# Shaping a nanobody against a TRAM domain-containing protein

An isoleucine in a helix near the target's N terminus stands out in this site, surrounded by side chains from a nanobody's framework and binding loops. The target is a TRAM domain-containing protein from Natrialba, possibly just one domain of it.

Target sequence: MTAIRDELAIAVGVGDRFCVEVAQCEGTLVATHPREGSPLDIAVVEGIDQLEGVPATPVEVEIEPRIVEDYVVGRLVAVDCSTPDLP

Starting nanobody: QVQLQESGGGLVQAGGSLRLSCAASGTTFKFPIMGWYRQAPGKERELVAGIFLRGITNYADSVKSRFTISRDNAKNTVYLQMNSLKPEDTAVYYCAAAGGRGDFYEYWGQGTQVTVSS

Co-folded model of the target and the binder:
Amino acid sequence: MTAIRDELAIAVGVGDRFCVEVAQCEGTLVATHPREGSPLDIAVVEGIDQLEGVPATPVEVEIEPRIVEDYVVGRLVAVDCSTPDLP
Amino acid sequence: QVQLQESGGGLVQAGGSLRLSCAASGTTFKFPIMGWYRQAPGKERELVAGIFLRGITNYADSVKSRFTISRDNAKNTVYLQMNSLKPEDTAVYYCAAAGGRGDFYEYWGQGTQVTVSS
Repeated sequence: MTAIRDELAIAVGVGDRFCVEVAQCEGTLVATHPREGSPLDIAVVEGIDQLEGVPATPVEVEIEPRIVEDYVVGRLVAVDCSTPDLP
Repeated sequence: QVQLQESGGGLVQAGGSLRLSCAASGTTFKFPIMGWYRQAPGKERELVAGIFLRGITNYADSVKSRFTISRDNAKNTVYLQMNSLKPEDTAVYYCAAAGGRGDFYEYWGQGTQVTVSS
């Protein structure tokens, strides 16, 4: 049987990767979660040492099973990706 | 510290209704997911219903249309309205929550007995 934490992990997409636009909010890079069913938006707080500032183009993040404030943690895996929803 | 306390269980005739409540205490944090599980004697614990902070719900197929999960975020409380109860709904019902601060910690209540008689 699926534990309640597993239901949360599925909803936020733990282990999945998303191409997201980031903005700085109070010193933290955040992104709106592209999955409308997710209860949390993303804080990109892992793997960001390679950044020189706020990226102007979307970045690829992998969702980790950790929460900071009201965000699920994302780990930066690549810069300069494109969203799959463009026509 | 964080405690989940169920209430509202009991004995009810088939076709009847019960409303379960679960209040979280020891935190002001609002859980991204809360839900109800049940375990009948000799069976595995199973998900009954879940509700996300933003209101999306899911239900086990066996309870769809009969049970309704809801939450009151101001009271940090989750509810399960159980209608058209059947003897096969007899179980200990557990409140659960996950996604407090840190690594997706999961919290469980002690359970409340629901018994549905013919």

All structures and changes in binding here come from computation, not experiment. Residues are numbered sequentially along each chain, without an antibody numbering scheme. Every mutation is in the binder, and each candidate is made from, and compared with, the best design so far.

## The binding loops and the target helix

Q: Binder Gly100, in CDR3, has no steady contact with the target. What does G100W do?

A: Predicted binding is greatly reduced, and the starting design stays. No reliable complex emerges, so contacts cannot explain the result. The loop may be unable to accommodate so large a ring.

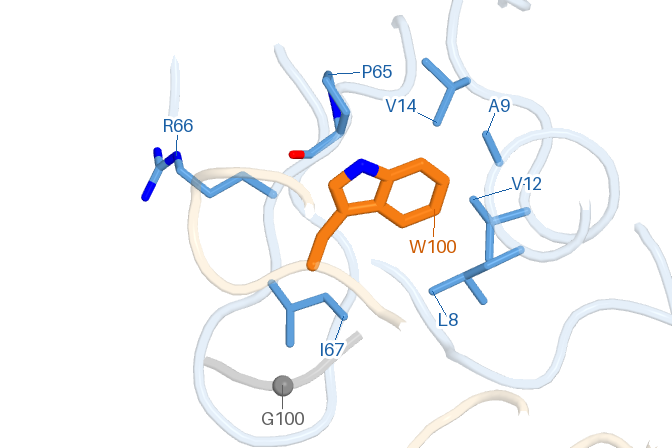
G100W laid onto the earlier pose, with the old residue gray, the new one orange and target residues, including Leu8, Pro65 and Ile67, blue. Each close-up shows one of several predicted models, with close polar atoms joined by dashes; the description keeps to bonds found in a majority of the models.

Q: Binder Ala98 rests against target Ile4 and Arg5, while Leu53 grazes target Pro39 and Gly99 grazes target Leu8 and Ile67. How do L53A, A98L and G99D fare together?

A: They are predicted to be strongly deleterious and are dropped. The binder cannot be placed with confidence. Crowding beside the helix is plausible, but no single mutation can be blamed.

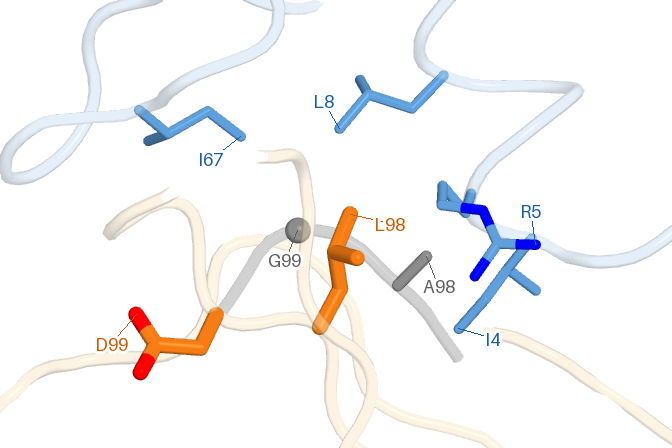
A98L and G99D with target Ile4, Arg5, Leu8 and Ile67.

Q: What follows from R54K, A96V and F104L? Binder Arg54 hydrogen-bonds to the backbone of target Ser38 and Pro39 and forms a salt bridge with Asp41. Binder Ala96 touches target Ile4, and Phe104 lies in a largely hydrophobic target patch including Leu8, Ala9, Val14, Pro65 and Ile67.

A: The modelled interaction gets weaker, so the set is discarded. Binder Lys54 keeps the bond to target Ser38 but lacks the salt bridge, and Val96 still meets target Ile4. Binder Leu104 reaches only target Leu8, Ala9 and Ile67, suggesting that leucine fills the patch less well than a ring.

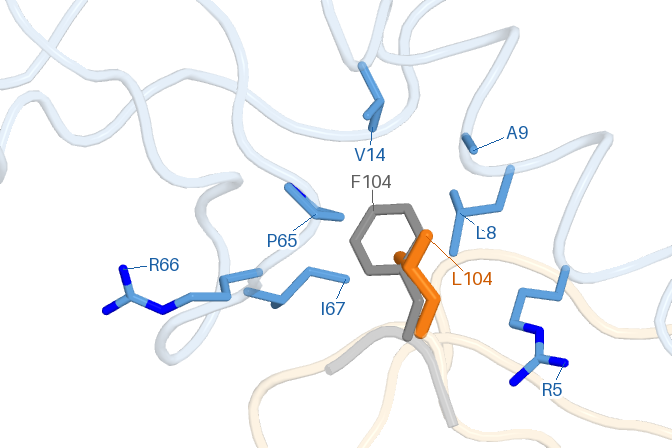
F104L with target residues including Leu8, Ala9, Pro65 and Ile67.

Q: Binder Phe29 brushes target Asp70, Ala96 meets target Ile4, and Gly99 skims target Leu8 and Ile67. What happens with F29W, A96V and G99V?

A: Predicted binding falls sharply, and the start remains the best design so far. There is no dependable bound structure to inspect. Each mutation adds bulk, which may obstruct a close approach.

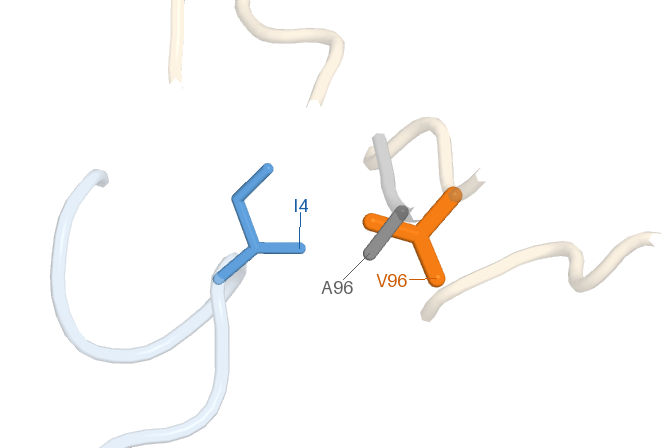
A96V beside target Ile4.

Q: Binder Ile33, in CDR1, lies against target Ile4, Glu7 and Leu8. What is the effect of I33T?

A: It is predicted to be deleterious and is not kept. Threonine still touches target Ile4 and Leu8 but loses Glu7. A smaller, more polar side chain probably covers this helix face less well.

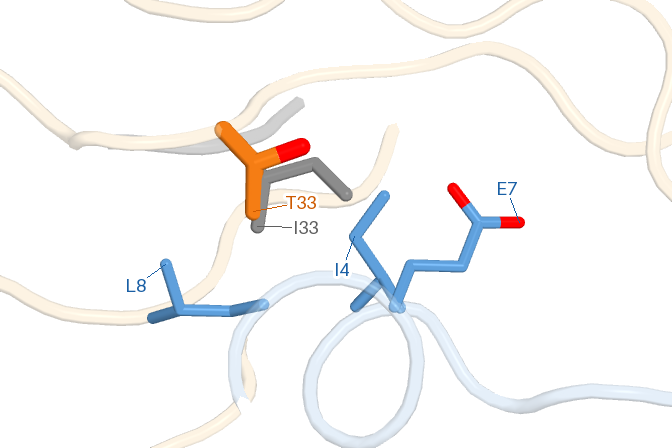
I33T with target Ile4, Glu7 and Leu8.

## The charged contacts and the hydrophobic patch

Q: Binder Arg54 pairs with target Asp41, Asp103 lightly touches target Pro65 and Arg66, and Glu106 holds target Arg5 through a salt bridge and a hydrogen bond to its backbone. What do R54L, D103K and E106V do?

A: Predicted binding is reduced, and the candidate is set aside. Binder Leu54 only grazes target Ser38, Lys103 grazes target Pro65, and Val106 simply leans on target Arg5. The lost polar interactions may matter, though their effects cannot be separated.

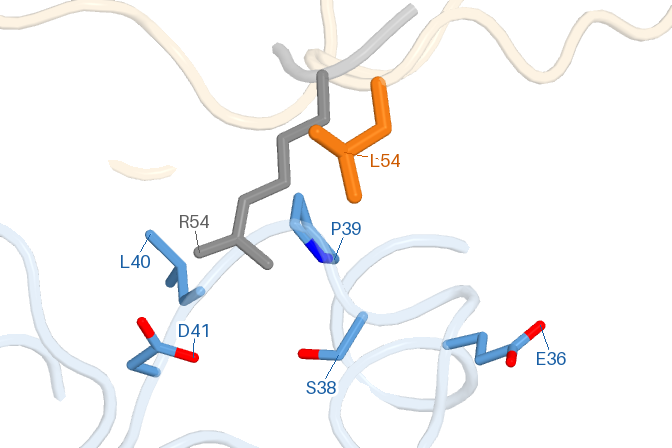
R54L with target residues including Ser38, Pro39 and Asp41.

Q: Binder Phe104 spans the patch between target Leu8 and Ile67. How does F104E fare alone?

A: The modelled interaction weakens, so phenylalanine stays. Glutamate finds no lasting contact with the target, probably because its charge is better satisfied by water than by a nonpolar surface.

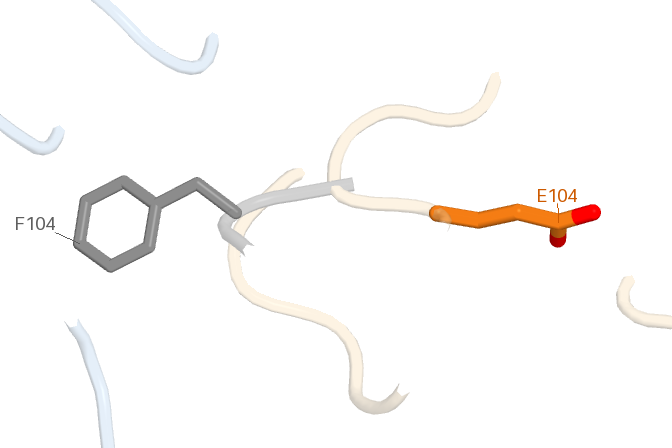
F104E with the old binder laid onto the new pose and no target residue close enough to draw.

## CDR2, CDR3 and the target's loops

Q: Binder Phe52 contacts target Ala11 and Pro39, Ala98 contacts target Ile4 and Arg5, and Gly102 shares a backbone hydrogen bond with target Ile67. What comes of F52D, A98T and G102R?

A: The combination is predicted to be highly deleterious and is abandoned. No convincing binding arrangement appears. Placing a charge against the target's nonpolar alanine and proline is one possible cause among several.

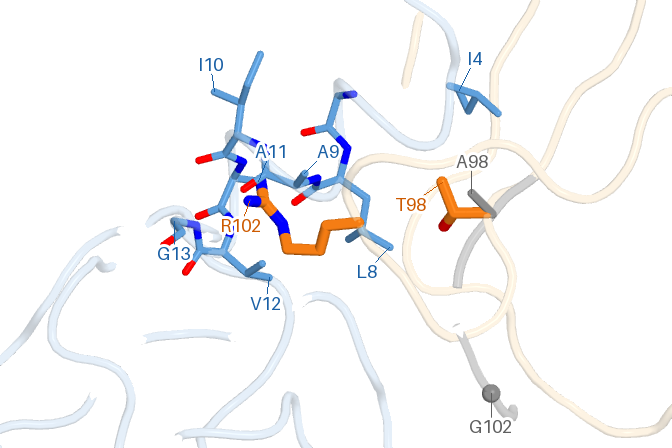
G102R and A98T laid onto the earlier pose, with target residues including Ile4, Glu7, Leu8 and Ala11.

Q: Binder Gly102 bonds to target Ile67 backbone to backbone. What does G102D do alone?

A: Predicted binding is improved, and G102D is carried forward. The aspartate hydrogen-bonds to the backbone of target Glu69 instead. Binder Tyr37 gains contact with target Met1 and Ala3, and Ala98 with target Leu8, while Phe104 loses target Val12 and Val14. The new bond may help seat the loop more favorably.

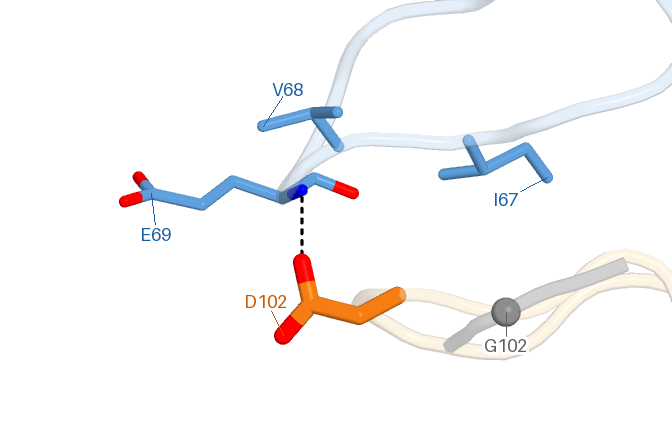
G102D with target Ile67, Val68 and Glu69.

Q: Binder Phe52 sits on target Ala11 and Pro39, Arg54 pairs with target Asp41, and Gly100 now skims target Ile67 and Glu69. What about F52L, R54S and G100E?

A: Predicted binding is essentially unchanged, and the set is not adopted. Binder Leu52 keeps the same partners, while Ser54 just brushes target Gly37 and Glu100 brushes target Ile67. The bridge to target Asp41 may be dispensable, or its loss may be offset as binder Glu106 regains a bridge to target Arg5.

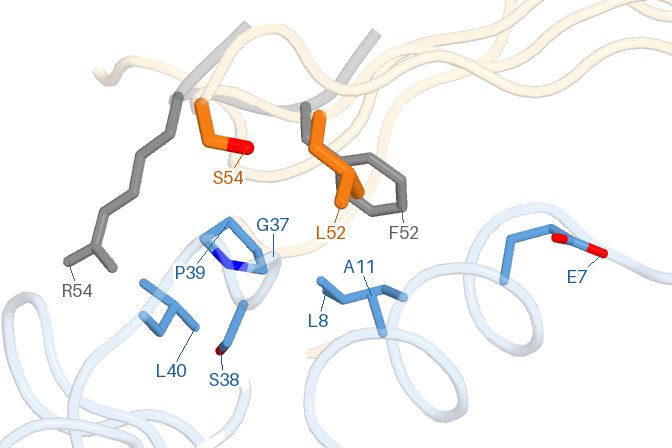
F52L and R54S with target residues including Ala11, Gly37 and Pro39.

Q: Binder Phe52 covers target Ala11 and Pro39, Ile56 touches target Gly37, and Glu106 bonds to the backbone of target Arg5. How do F52L, I56G and E106D fare?

A: The modelled interaction gets stronger, making this the best design so far. Binder Leu52 preserves the packing, Gly56 makes no steady contact, and Asp106 rests against target Arg5. These contacts do not explain the gain.

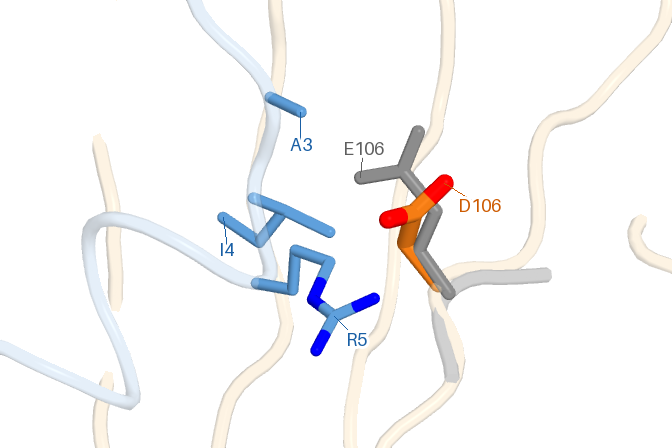
E106D with target Ala3, Ile4 and Arg5.

## Along CDR3

Q: Binder Ala97 grazes target Ile4, Gly100 grazes target Ile67 and Glu69, and Arg101 lies against that same glutamate. What follows from A97K, G100D and R101W?

A: Predicted binding is much reduced, and none is retained. The binder's placement becomes uncertain. Removing a positive charge and adding a negative one near target Glu69 could contribute, as could the added bulk.

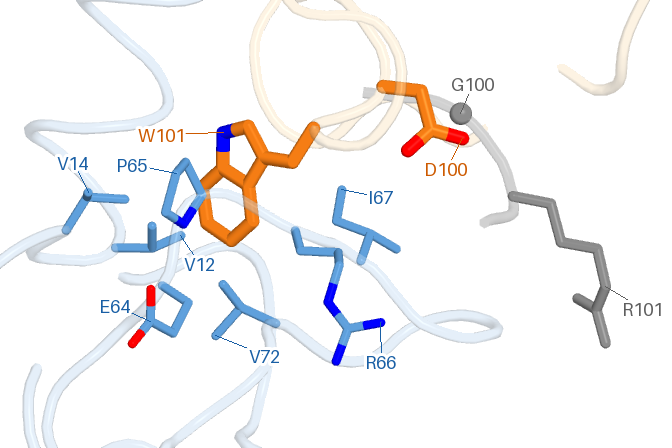
R101W and G100D laid onto the earlier pose, with target residues including Pro65, Arg66 and Ile67.

Q: Binder Leu52 contacts target Ala11 and Pro39, while Ala97 and Asp103 lightly touch target Ile4 and Ile67, respectively. What do L52G, A97P and D103K do?

A: The modelled interaction gets far weaker, and the candidate is dropped. The binder shifts, with Ile33 leaving target Ile4. Its Gly52 only skims target Pro39 and Leu40, Pro97 makes a backbone hydrogen bond to target Arg5, and Lys103 has no stable partner. Lost packing and proline's backbone constraint may both drive the shift.

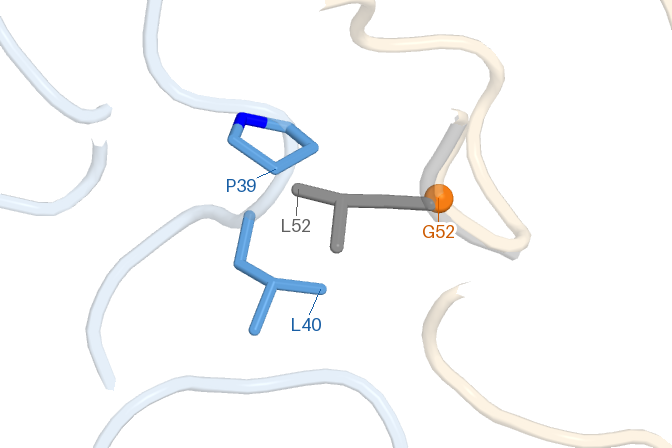
L52G with target Pro39 and Leu40, the old binder laid onto the new pose.

Q: Binder Gly100 skims target Ile67 and Glu69, Phe104 fills the hydrophobic patch, and Asp106 touches target Arg5. What is the effect of G100S, F104I and D106N?

A: They are predicted to be strongly deleterious and are discarded. Binder Ser100 keeps the light contacts, but Ile104 misses target Ala9 and Arg66. Binder Asn106 bonds to the backbone of target Ile4 and Arg5, and Arg101 gains a salt bridge with target Glu69. Losing the ring or the acidic charge may outweigh these new bonds.

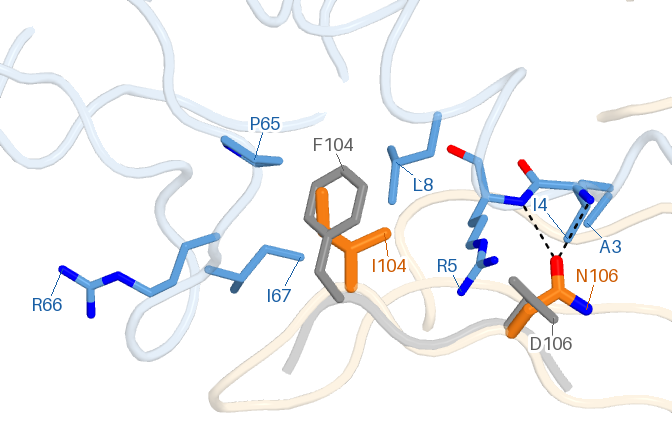
F104I and D106N with target residues including Ile4, Arg5, Leu8 and Ile67.

## The helix flank and CDR1

Q: Binder Asn58 brushes target Glu7, Ala96 meets target Ile4, and Asp106 meets target Arg5. How do N58H, A96R and D106E fare?

A: Predicted binding drops steeply, leaving the best design so far in place. No trustworthy complex is found. Earlier designs tolerate binder Glu106, so a long, charged arginine beside target Ile4 is a likelier suspect, though it is not tested alone.

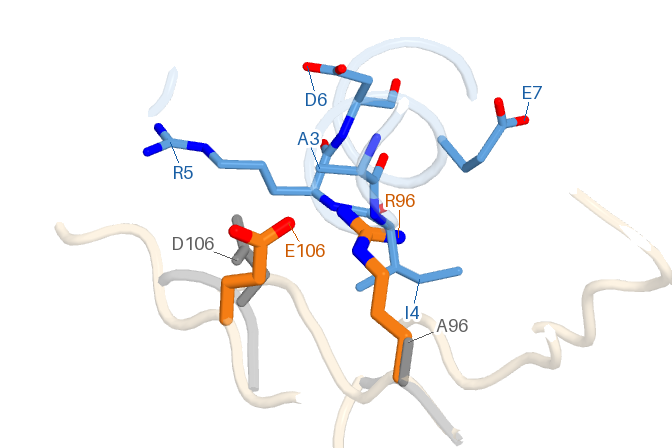
D106E and A96R laid onto the earlier pose, with target Ala3 through Glu7.

Q: Binder Asn58 makes only marginal contact with target Glu7. What does N58Y do?

A: It is predicted to be about neutral and is not kept. Tyrosine has no steady target contact, which suggests that its ring adds little useful surface.

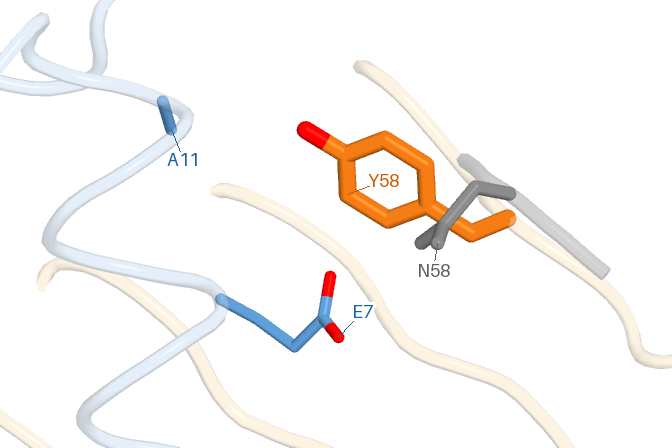
N58Y with target Glu7 and Ala11.

Q: Binder Pro32 nestles against target Leu8, Pro39 and Leu40, while Phe29 grazes target Glu69 and Asp70 and Asp103 grazes target Ile67. What comes of F29Y, P32A and D103T?

A: The set is predicted to be beneficial and is carried forward. Binder Ala32 and Thr103 keep their predecessors' partners, Tyr29 has no lasting contact, and Asp106 now also touches target Ile4. Such small differences do not reveal which mutation helps.

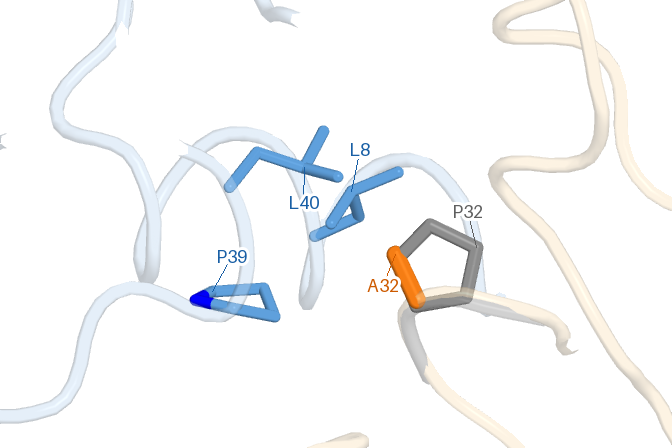
P32A with target Leu8, Pro39 and Leu40.

Q: Binder Ala32 sits against target Leu8, Pro39 and Leu40. What happens with A32T?

A: The modelled interaction gets much weaker, so alanine stays. Threonine touches the same residues, leaving the loss unexplained by contacts alone. Since proline and alanine both fit, its branching or its hydroxyl may suit this nonpolar spot poorly.

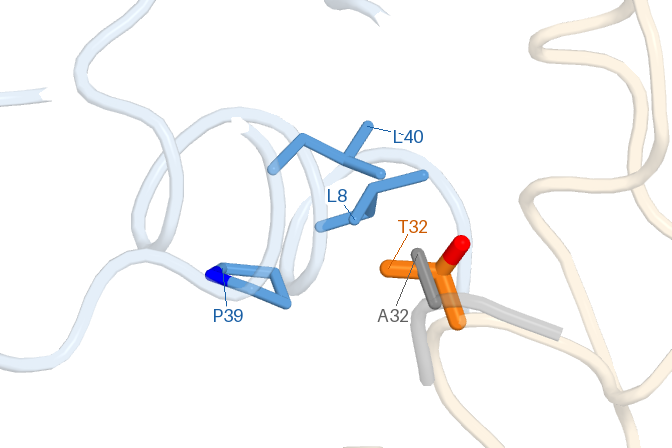
A32T with target Leu8, Pro39 and Leu40.

## The whole interface

The best design overall carries F29Y, P32A, F52L, I56G, G102D, D103T and E106D, and its predicted binding is greatly improved over the start.

Final sequence: QVQLQESGGGLVQAGGSLRLSCAASGTTYKFAIMGWYRQAPGKERELVAGILLRGGTNYADSVKSRFTISRDNAKNTVYLQMNSLKPEDTAVYYCAAAGGRDTFYDYWGQGTQVTVSS

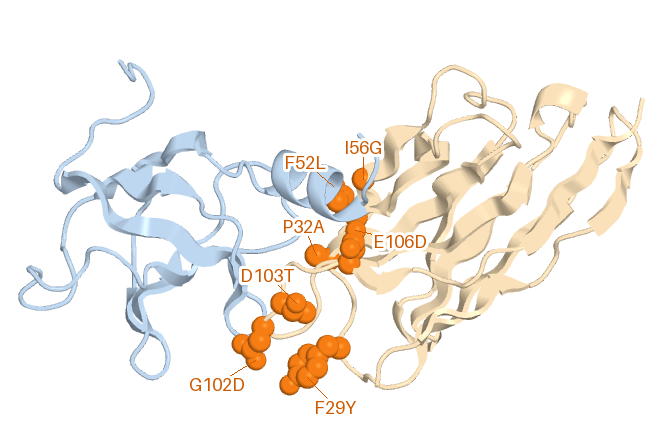
The final complex, with the target pale blue, the binder pale orange and side chains that differ from the start as orange spheres.

The predictions favor a close, mostly nonpolar fit around target Ile4 and Leu8, supplied by binder Ala32, Ile33, Tyr37, Ala96 and Ala98, with Tyr37 also bonding to the target backbone. They favor an aromatic binder Phe104 between target Leu8 and Ile67, and leucine or phenylalanine at binder position 52 against target Ala11 and Pro39.

Around that core, the clearest predicted gain is binder Asp102, which bonds to the backbone of target Glu69. An acidic residue at binder position 106 complements target Arg5. Binder Arg54 pairs with target Asp41, although that bridge may be replaceable.

The predictions argue against threonine at binder positions 32 and 33, tryptophan at 100 and glutamate at 104. Less certainly, because the evidence comes from combined mutations, they discourage larger residues at binder positions 96 to 99, aliphatic replacements at 104, and glycine or aspartate at 52.